Client: The target is a MarR family transcriptional regulator from Velamenicoccus archaeovorus: MSQLMPTIMRGILKRHADEVTSGEITISQYLVMEMLRRKGAMKMTQIALEMGITLPAATGLIDRLHGTKILDRLYDQDDRRVVRIHLTPKGCRLFLQLSRKREKMVKHIFGKISEEERQTYLKILRKIRDVIYEKP

The starting nanobody, numbered sequentially along its chain, is: QVQLVESGGGLVQPGGSLRLSCAASRSIVSIYTMGWYRQAPGKERESVASHTRGGIRLYADSVKGRFTISRDNAKNTVYLQMNSLKPEDTAVYYCTTLYDDDGEPSWGQGTQVTVSS

Here is the predicted structure of the unmutated complex.
């Protein structure tokens, strides 16, 4: 059990890199885009915290995406020294294209297992999610 | 599927003011991030201001302190108050939605702002 999960996770990440992002952006950059799409504009420190990485590492990820106009840096009205990272319309379009590729990858993986197996897997995943997010 | 209609553009002298409006076809300005973008001739479309769904107001460095974005949820409308206008603010101004789900951003047709003597 313990060695199977890391093996599966590495396999999924490799397929994602090969089939979804395809060298256009890194997986980490894709995950930042997903987070911004879902949560909206974020401070660099919030991005670093949510990604579990250092601030310099988050800055590097953001700088590359900013250079290609996928992200904007915008200034807060109430504290004009505060910069928030915002997904541009170009970035939104790219993310949607990549998300459609990710959906195809996921459907292909689940298409190799039976409906009964898939439902059992989802039931198990829900139980695991509930344990992980159980209140202290 | 959202239709956005910009209005309020025009010709104004440097130092002047204009107020742009963006009317949405559905009640969405309180639940989506709304943005103003602009495109000058021969340049790429650039961010001007954003009003996040959480109420945070954000501005490009070039317009902060001069422009104010606001919304009126009852009228389903987003505004851009533009003060102290400069010739470099001359552009077509577009309103847009930024979805957090599967939809592509919606754009209006744009409204021309010209700042010149």
């Amino acid at each position: 059990m313990s060695q199977l999960m890391p093996t599966i996770m590495r396999g999924i990440l490799k397929r994602h890199a090969d089939e979804v992002t395809s060298g256009e952006i890194t997986i980490s950059q894709y995950l930042v885009m997903e987070m911004l799409r879902r949560k909206g504009a974020m401070k660099m420190t919030q991005i670093a915290l949510e990604m579990g990485i250092t601030l310099p590492a988050a800055t590097g990820l953001i700088d590359r995406l900013h250079g290609t106009k996928i992200l904007d840096r915008l200034y807060d009205q109430d504290d004009r020294r505060v910069v928030r990272i915002h997904l541009t319309p170009k970035g939104c379009r790219l993310f949607l294209q990549l998300s459609r590729k990710r959906e195809k990858m996921v459907k292909h993986i689940f298409g190799k297992i039976s409906e009964e197996e898939r439902q059992t897997y989802l039931k198990i995943l829900r139980k695991i999610r509930d344990v992980i997010y159980e209140k202290p | 599927q959202v239709q956005l209609v910009e209005s309020g553009g025009g010709l104004v002298q440097p130092g002047g003011s204009l107020r742009l409006s963006c009317a949405a076809s559905r009640s969405i300005v309180s639940i989506y991030t709304m943005g103003w973008y602009r495109q000058a001739p021969g340049k790429e479309r650039e961010s001007v201001a954003s009003h996040t769904r959480g109420g945070i107001r954000l501005y490009a460095d070039s317009v902060k302190g001069r422009f104010t974005i606001s919304r009126d949820n009852a009228k389903n409308t987003v505004y851009l108050q533009m003060n102290s206008l400069k010739p470099e603010d001359t552009a077509v101004y577009y309103c847009t939605t930024l979805y957090d789900d599967d939809g592509e951003p919606s754009w209006g047709q744009g409204t021309q702002v010209t700042v010149s003597s």

Consultant: Every structure and outcome here is a computed prediction, and none has been measured.

Client: What happens with L58R and D100I in the binder?

Consultant: The mutant is predicted to bind worse. Leu58 in CDR2 rests against the target's Leu74, Asp76 and Arg84, while Asp100 in CDR3 only grazes its Arg37 and Arg38. The mutant cannot be placed reliably, so neither replacement can be singled out.

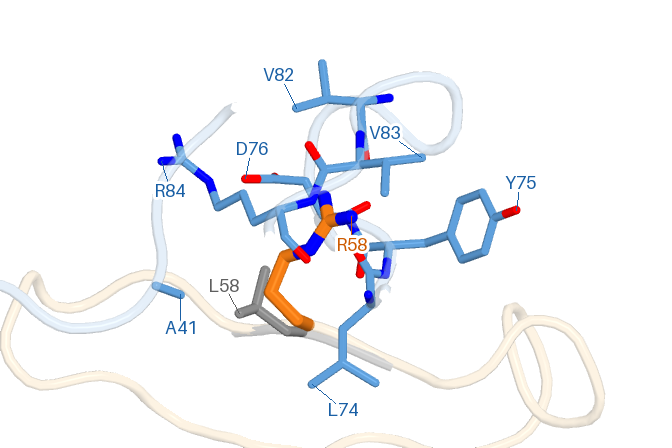
L58R near the target's Leu74, Asp76 and Arg84, with the old side chain gray, the new one orange and target residues blue. The close-ups each come from a single predicted structure, whose polar contacts are dashed; the discussion ignores those that don't recur across predictions.

Client: And P105R?

Consultant: It is expected to hurt. Pro105 in CDR3 lies against the target's helical Pro89 and Cys92. The mutant's position is uncertain, but a long, charged arginine may suit that nonpolar patch poorly.

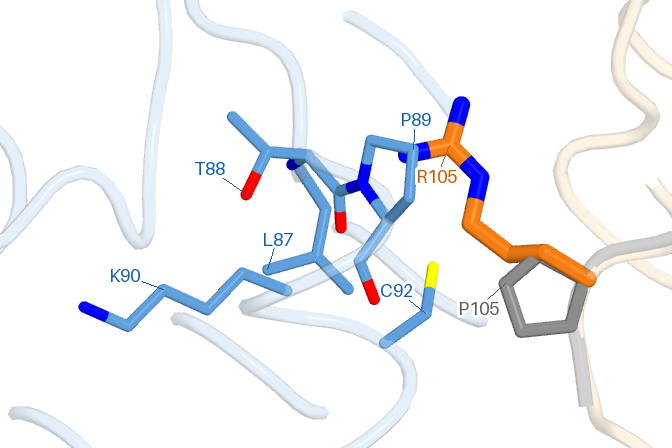
P105R near the target's Pro89 and Cys92.

Client: What about L58Y with D101E?

Consultant: Predicted binding is worse. Tyrosine adds bulk where leucine meets the target's Leu74, and Asp101 in CDR3 only brushes its Arg37. No dependable new contacts emerge to explain the loss.

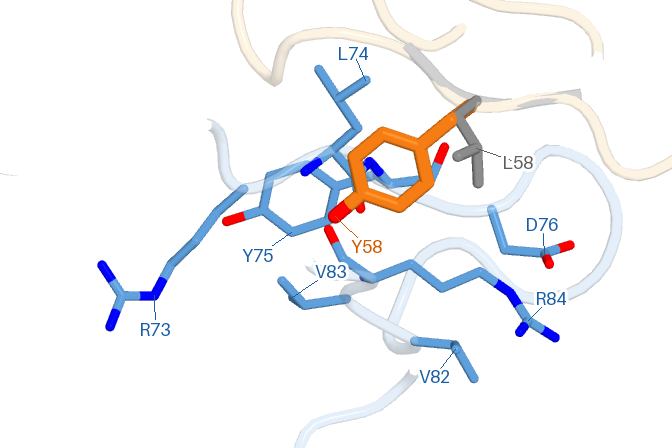
L58Y near the target's Leu74, Asp76 and Arg84.

Client: L58W with L98Q?

Consultant: These are expected to hurt too. Tryptophan is much larger than Leu58, and glutamine puts a polar group where CDR3's Leu98 touches the target's Pro89. Either could matter, as the binding arrangement is unresolved.

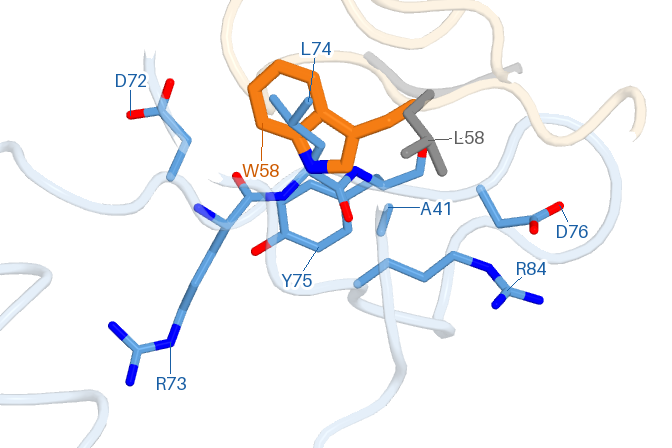
L58W near the target's Leu74, Asp76 and Arg84.

Client: How does I56V fare?

Consultant: Predicted binding is about the same, so the starting design remains the running best. Ile56 in CDR2 leans on the target's Arg84, which the shorter valine hardly reaches, while the binder's Ser47 gains contact with the target's Asp72. Close packing at 56 seems dispensable.

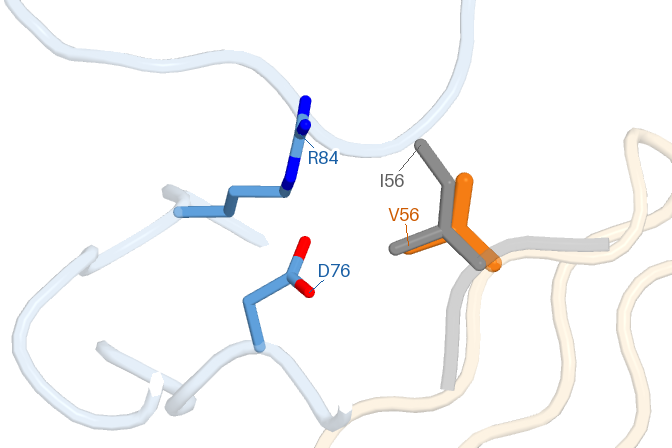
I56V beside the target's Asp76 and Arg84.

Client: And Y99F?

Consultant: This mutant is predicted to bind better and becomes the running best. Tyr99 in CDR3 makes a backbone hydrogen bond to the target's Arg37. Phenylalanine instead nestles among the target's Leu36, Arg37, Gly40, Leu87 and Cys92. Losing the hydroxyl probably lets the ring settle into this largely nonpolar site.

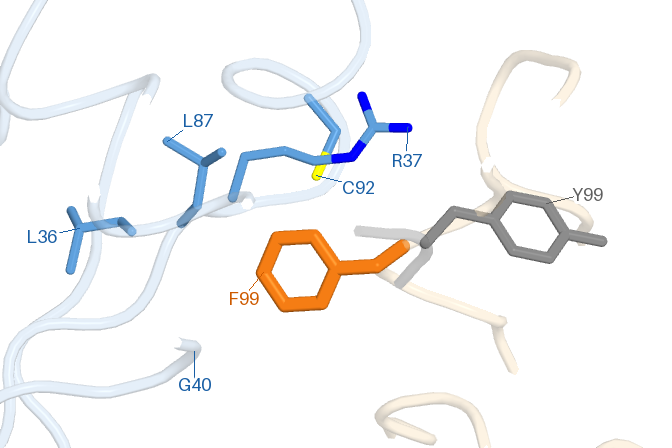
Y99F among the target's Leu36, Arg37, Gly40, Leu87 and Cys92.

Client: What do L98F and P105S do on that background?

Consultant: They make little predicted difference and are not kept. Phe98 adds the target's Leu87 and Thr88 to leucine's contacts with His86 and Pro89, while Ser105 keeps Pro89 but loses Cys92. The binder's Ser50 and Arg53 also lose hydrogen bonds, so gains and losses may cancel.

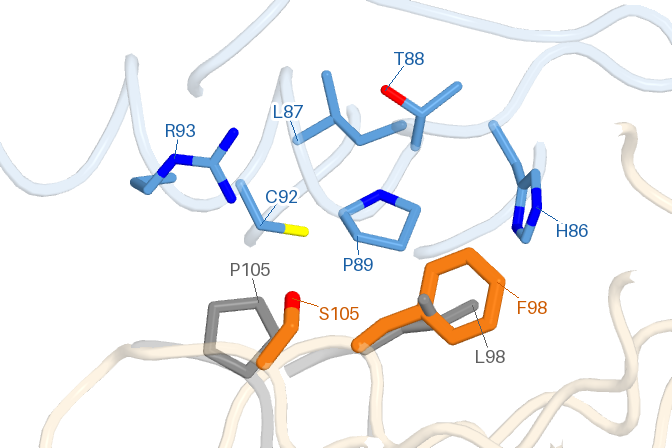
L98F and P105S near the target's His86, Leu87, Thr88, Pro89 and Cys92.

Client: L98K with G103A?

Consultant: The pair is predicted to bind far worse. Leu98 touches the target's His86 and Pro89, whereas Gly103 in CDR3 merely skims its Leu96. No reliable pose emerges; burying a charge or restricting the loop might be responsible.

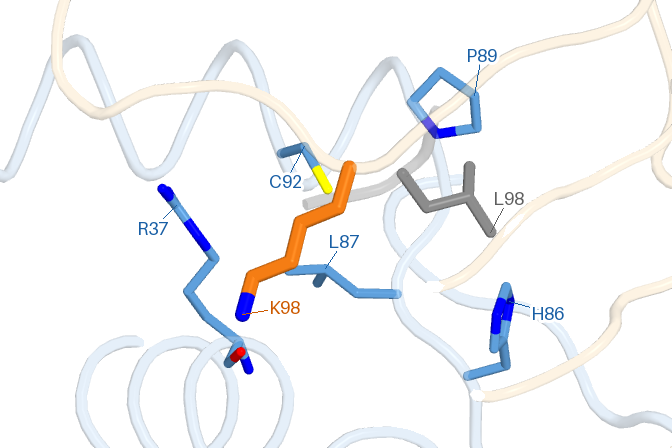
L98K near the target's His86, Pro89 and Cys92.

Client: What about L58N alone?

Consultant: It is expected to hurt greatly, and here position 58 is isolated. The mutant has no trustworthy placement, but polar asparagine presumably cannot replace leucine's hydrophobic fit against the target's Leu74 and the aliphatic part of Arg84.

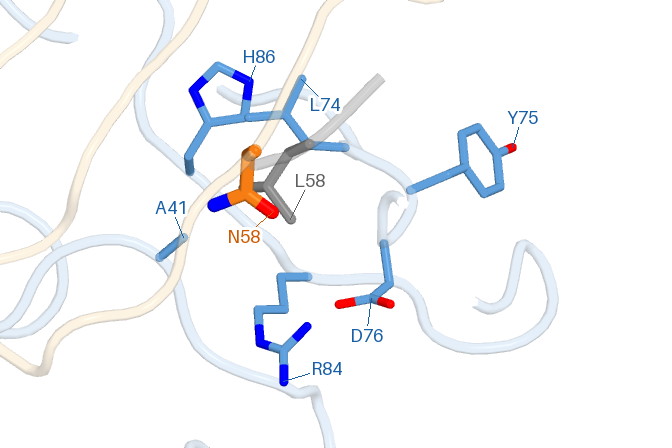
L58N near the target's Leu74, Asp76 and Arg84.

Client: And Y32S with S50N?

Consultant: This mutant is predicted to bind far better and takes over as the running best. Position 32 in CDR1 has no steady target contact either way. In CDR2, Asn50 still touches the target's His86 but lacks serine's hydrogen bond. Elsewhere, the binder's Glu104 gains a salt bridge to the target's Arg100, and Phe99 trades some packing for a backbone hydrogen bond to Arg37. These shifts don't clearly explain so large a gain, or which replacement supplies it.

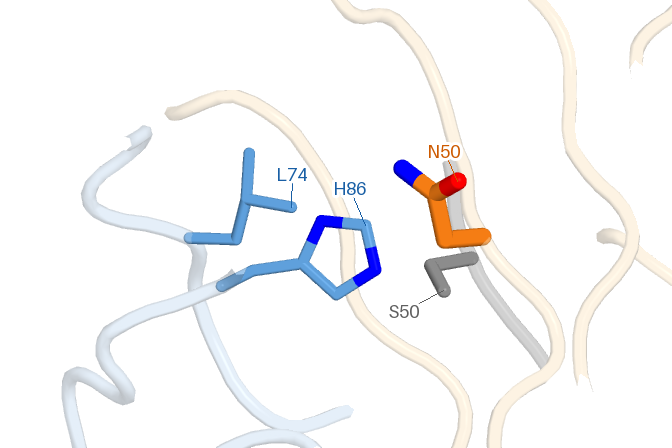
S50N beside the target's Leu74 and His86.

Client: How about I56D with D102V?

Consultant: They are expected to hurt. Asp56 forms a salt bridge with the target's Arg84 but also sits close to its Asp76, where repulsion may offset the attraction. In CDR3, Val102 loses aspartate's faint contacts with the target's Arg37 and Leu96. The binder's Arg53 and Asp101 lose hydrogen bonds too, so the cause is unclear.

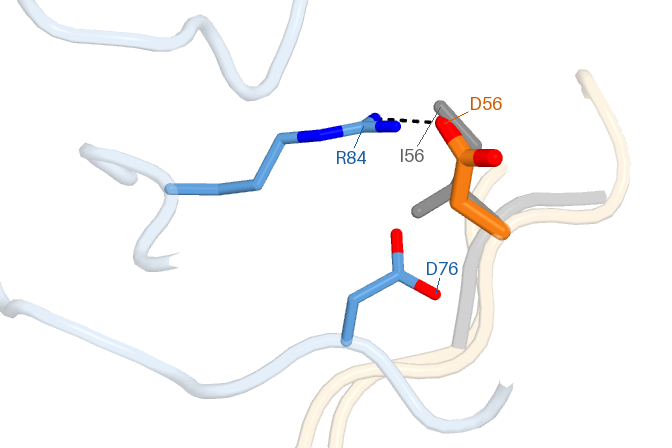
I56D beside the target's Asp76 and Arg84.

Client: L98I?

Consultant: Predicted binding is essentially unchanged, and leucine stays. Both side chains touch the target's Pro89 and Cys92, suggesting that this patch accepts either hydrophobic shape.

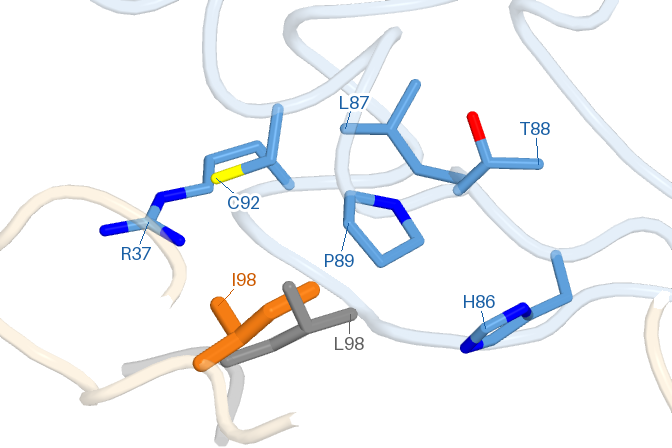
L98I near the target's Pro89 and Cys92.

Client: And T33D?

Consultant: It is expected to be neutral and is not carried forward. Threonine and aspartate alike only graze the target's His86 from CDR1. The binder's Asn50 gains a hydrogen bond to His86, while Phe99 and Asp101 lose theirs to the target's Arg37.

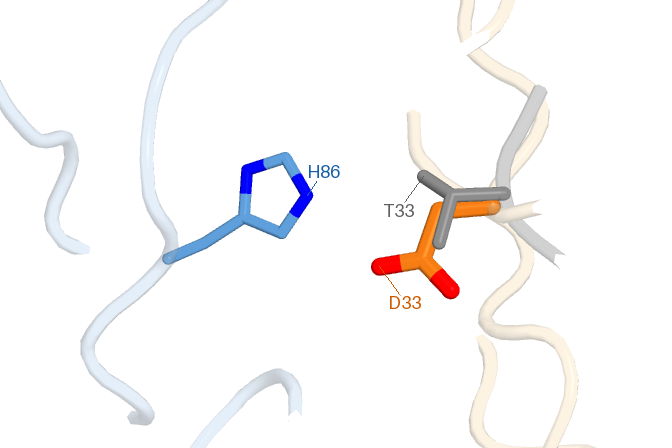
T33D near the target's His86.

Client: What of L58P with D101Y?

Consultant: The mutant is predicted to bind far worse. Leu58 now touches the target's Leu74, Asp76, Arg84 and His86, and Asp101's backbone bonds to its Arg37. The new pose is uncertain, though proline could both shrink the contact and distort the binder's backbone.

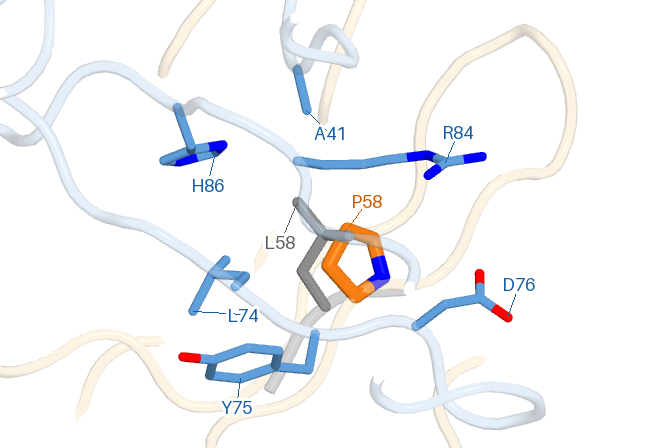
L58P near the target's Leu74, Asp76, Arg84 and His86.

Client: R53Y with L58R?

Consultant: These are expected to hurt badly. Arg53 in CDR2 bonds to the backbone of the target's Arg38 and lies along Lys39, while arginine at 58 would bring positive charge near the target's Arg84. With no credible pose, blame stays open, although every mutant lacking Leu58 so far fares worse.

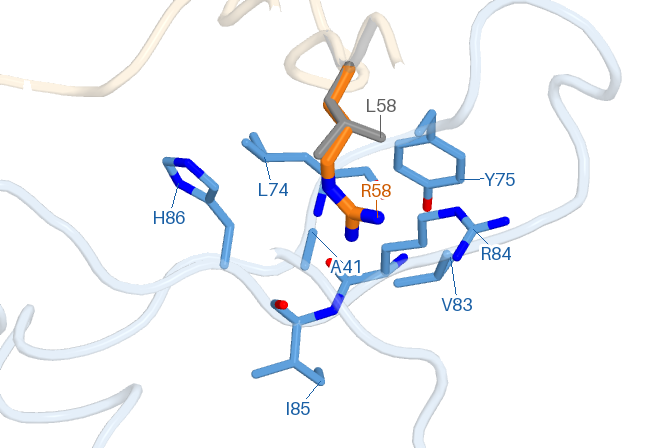
L58R near the target's Leu74, Arg84 and His86.

Client: And N50L with R53I?

Consultant: The pair is predicted to bind better, giving a new running best. Leu50 touches the target's Leu74 as well as His86. Ile53 gives up the hydrogen bond to the target's Arg38 but lies against Lys39 and Gly40. The binder's Thr52 gains packing and a hydrogen bond with His86, while Glu104 loses its salt bridge. A snugger CDR2 fit plausibly outweighs the losses.

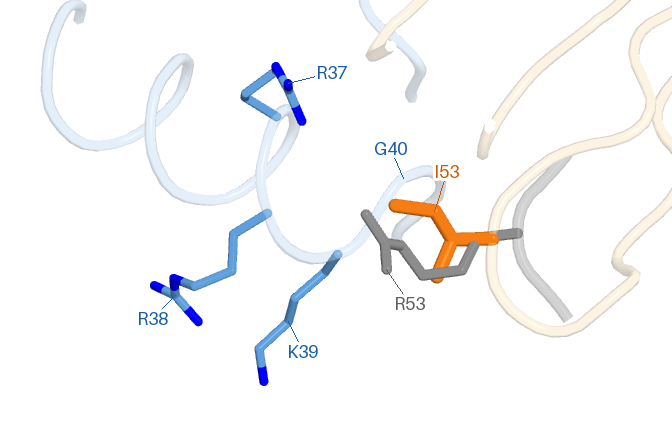
R53I beside the target's Arg38, Lys39 and Gly40.

Client: What happens with L50N and Y59F?

Consultant: Predicted binding is worse. Asn50 still reaches the target's Leu74 and His86, but the binder's Thr52 loses His86 and Ile53 loses Lys39. In CDR2, Phe59 retains tyrosine's backbone hydrogen bond with the target's Tyr75 and its contact with Gln77, but no longer bonds to Gln77.

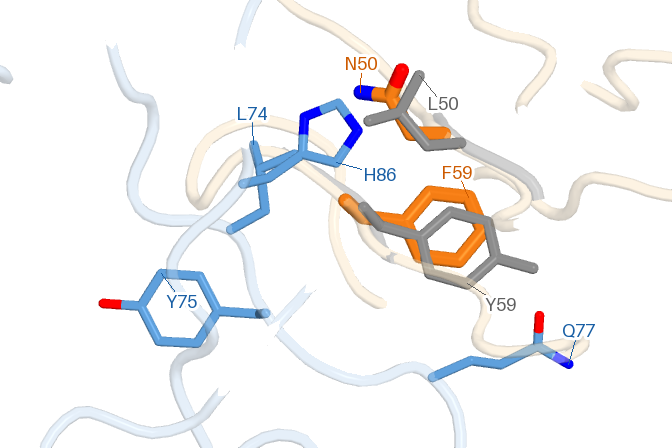
Y59F and L50N near the target's Leu74, Tyr75, Gln77 and His86.

Client: And L50N by itself?

Consultant: It is predicted to bind far worse. The same Thr52 and Ile53 contacts disappear, and Glu104's restored salt bridge to the target's Arg100 does not compensate. Leucine thus seems to support its neighbors' fit, at least alongside Ile53, and the previous loss need not come from Y59F.

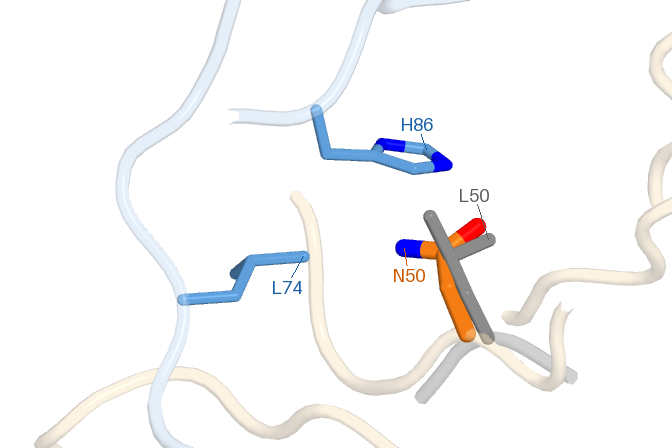
L50N beside the target's Leu74 and His86.

Client: Which design is best overall?

Consultant: The one carrying Y32S, S50L, R53I and Y99F. It is predicted to bind far better than the start, with moderate confidence in its interface: QVQLVESGGGLVQPGGSLRLSCAASRSIVSISTMGWYRQAPGKERESVALHTIGGIRLYADSVKGRFTISRDNAKNTVYLQMNSLKPEDTAVYYCTTLFDDDGEPSWGQGTQVTVSS

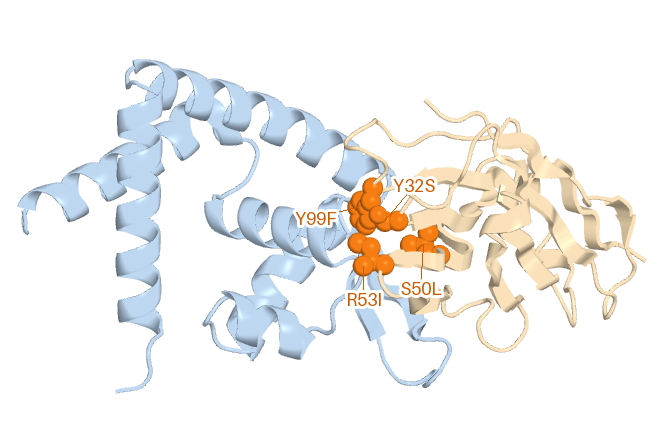
The final complex, with the target pale blue, the binder pale orange and side chains that differ from the start as orange spheres.

Client: So what does this target want from a binder?

Consultant: The predictions favor hydrophobic side chains on two patches. Against the target's strand residues Leu74, Arg84 and His86, they favor leucine at binder positions 50 and 58, with Thr52 bonding to His86. Alongside, the backbones of the binder's Arg57 and Tyr59 pair with the target's Gln77 and Tyr75. Around the target's Leu87, Pro89 and Cys92, they favor phenylalanine at 99, leucine or isoleucine at 98, and proline at 105, with framework Tyr37 and Trp107 also covering Pro89. Ser32 and Ile53 belong to the best design, but neither has a demonstrated benefit of its own.

The predictions argue against asparagine at 58, asparagine at 50 alongside Ile53, and arginine at 105. Less certainly, since these come in paired replacements, they disfavor arginine, aromatics or proline at 58, polar side chains at 98, and aspartate at 56 beside the target's Asp76.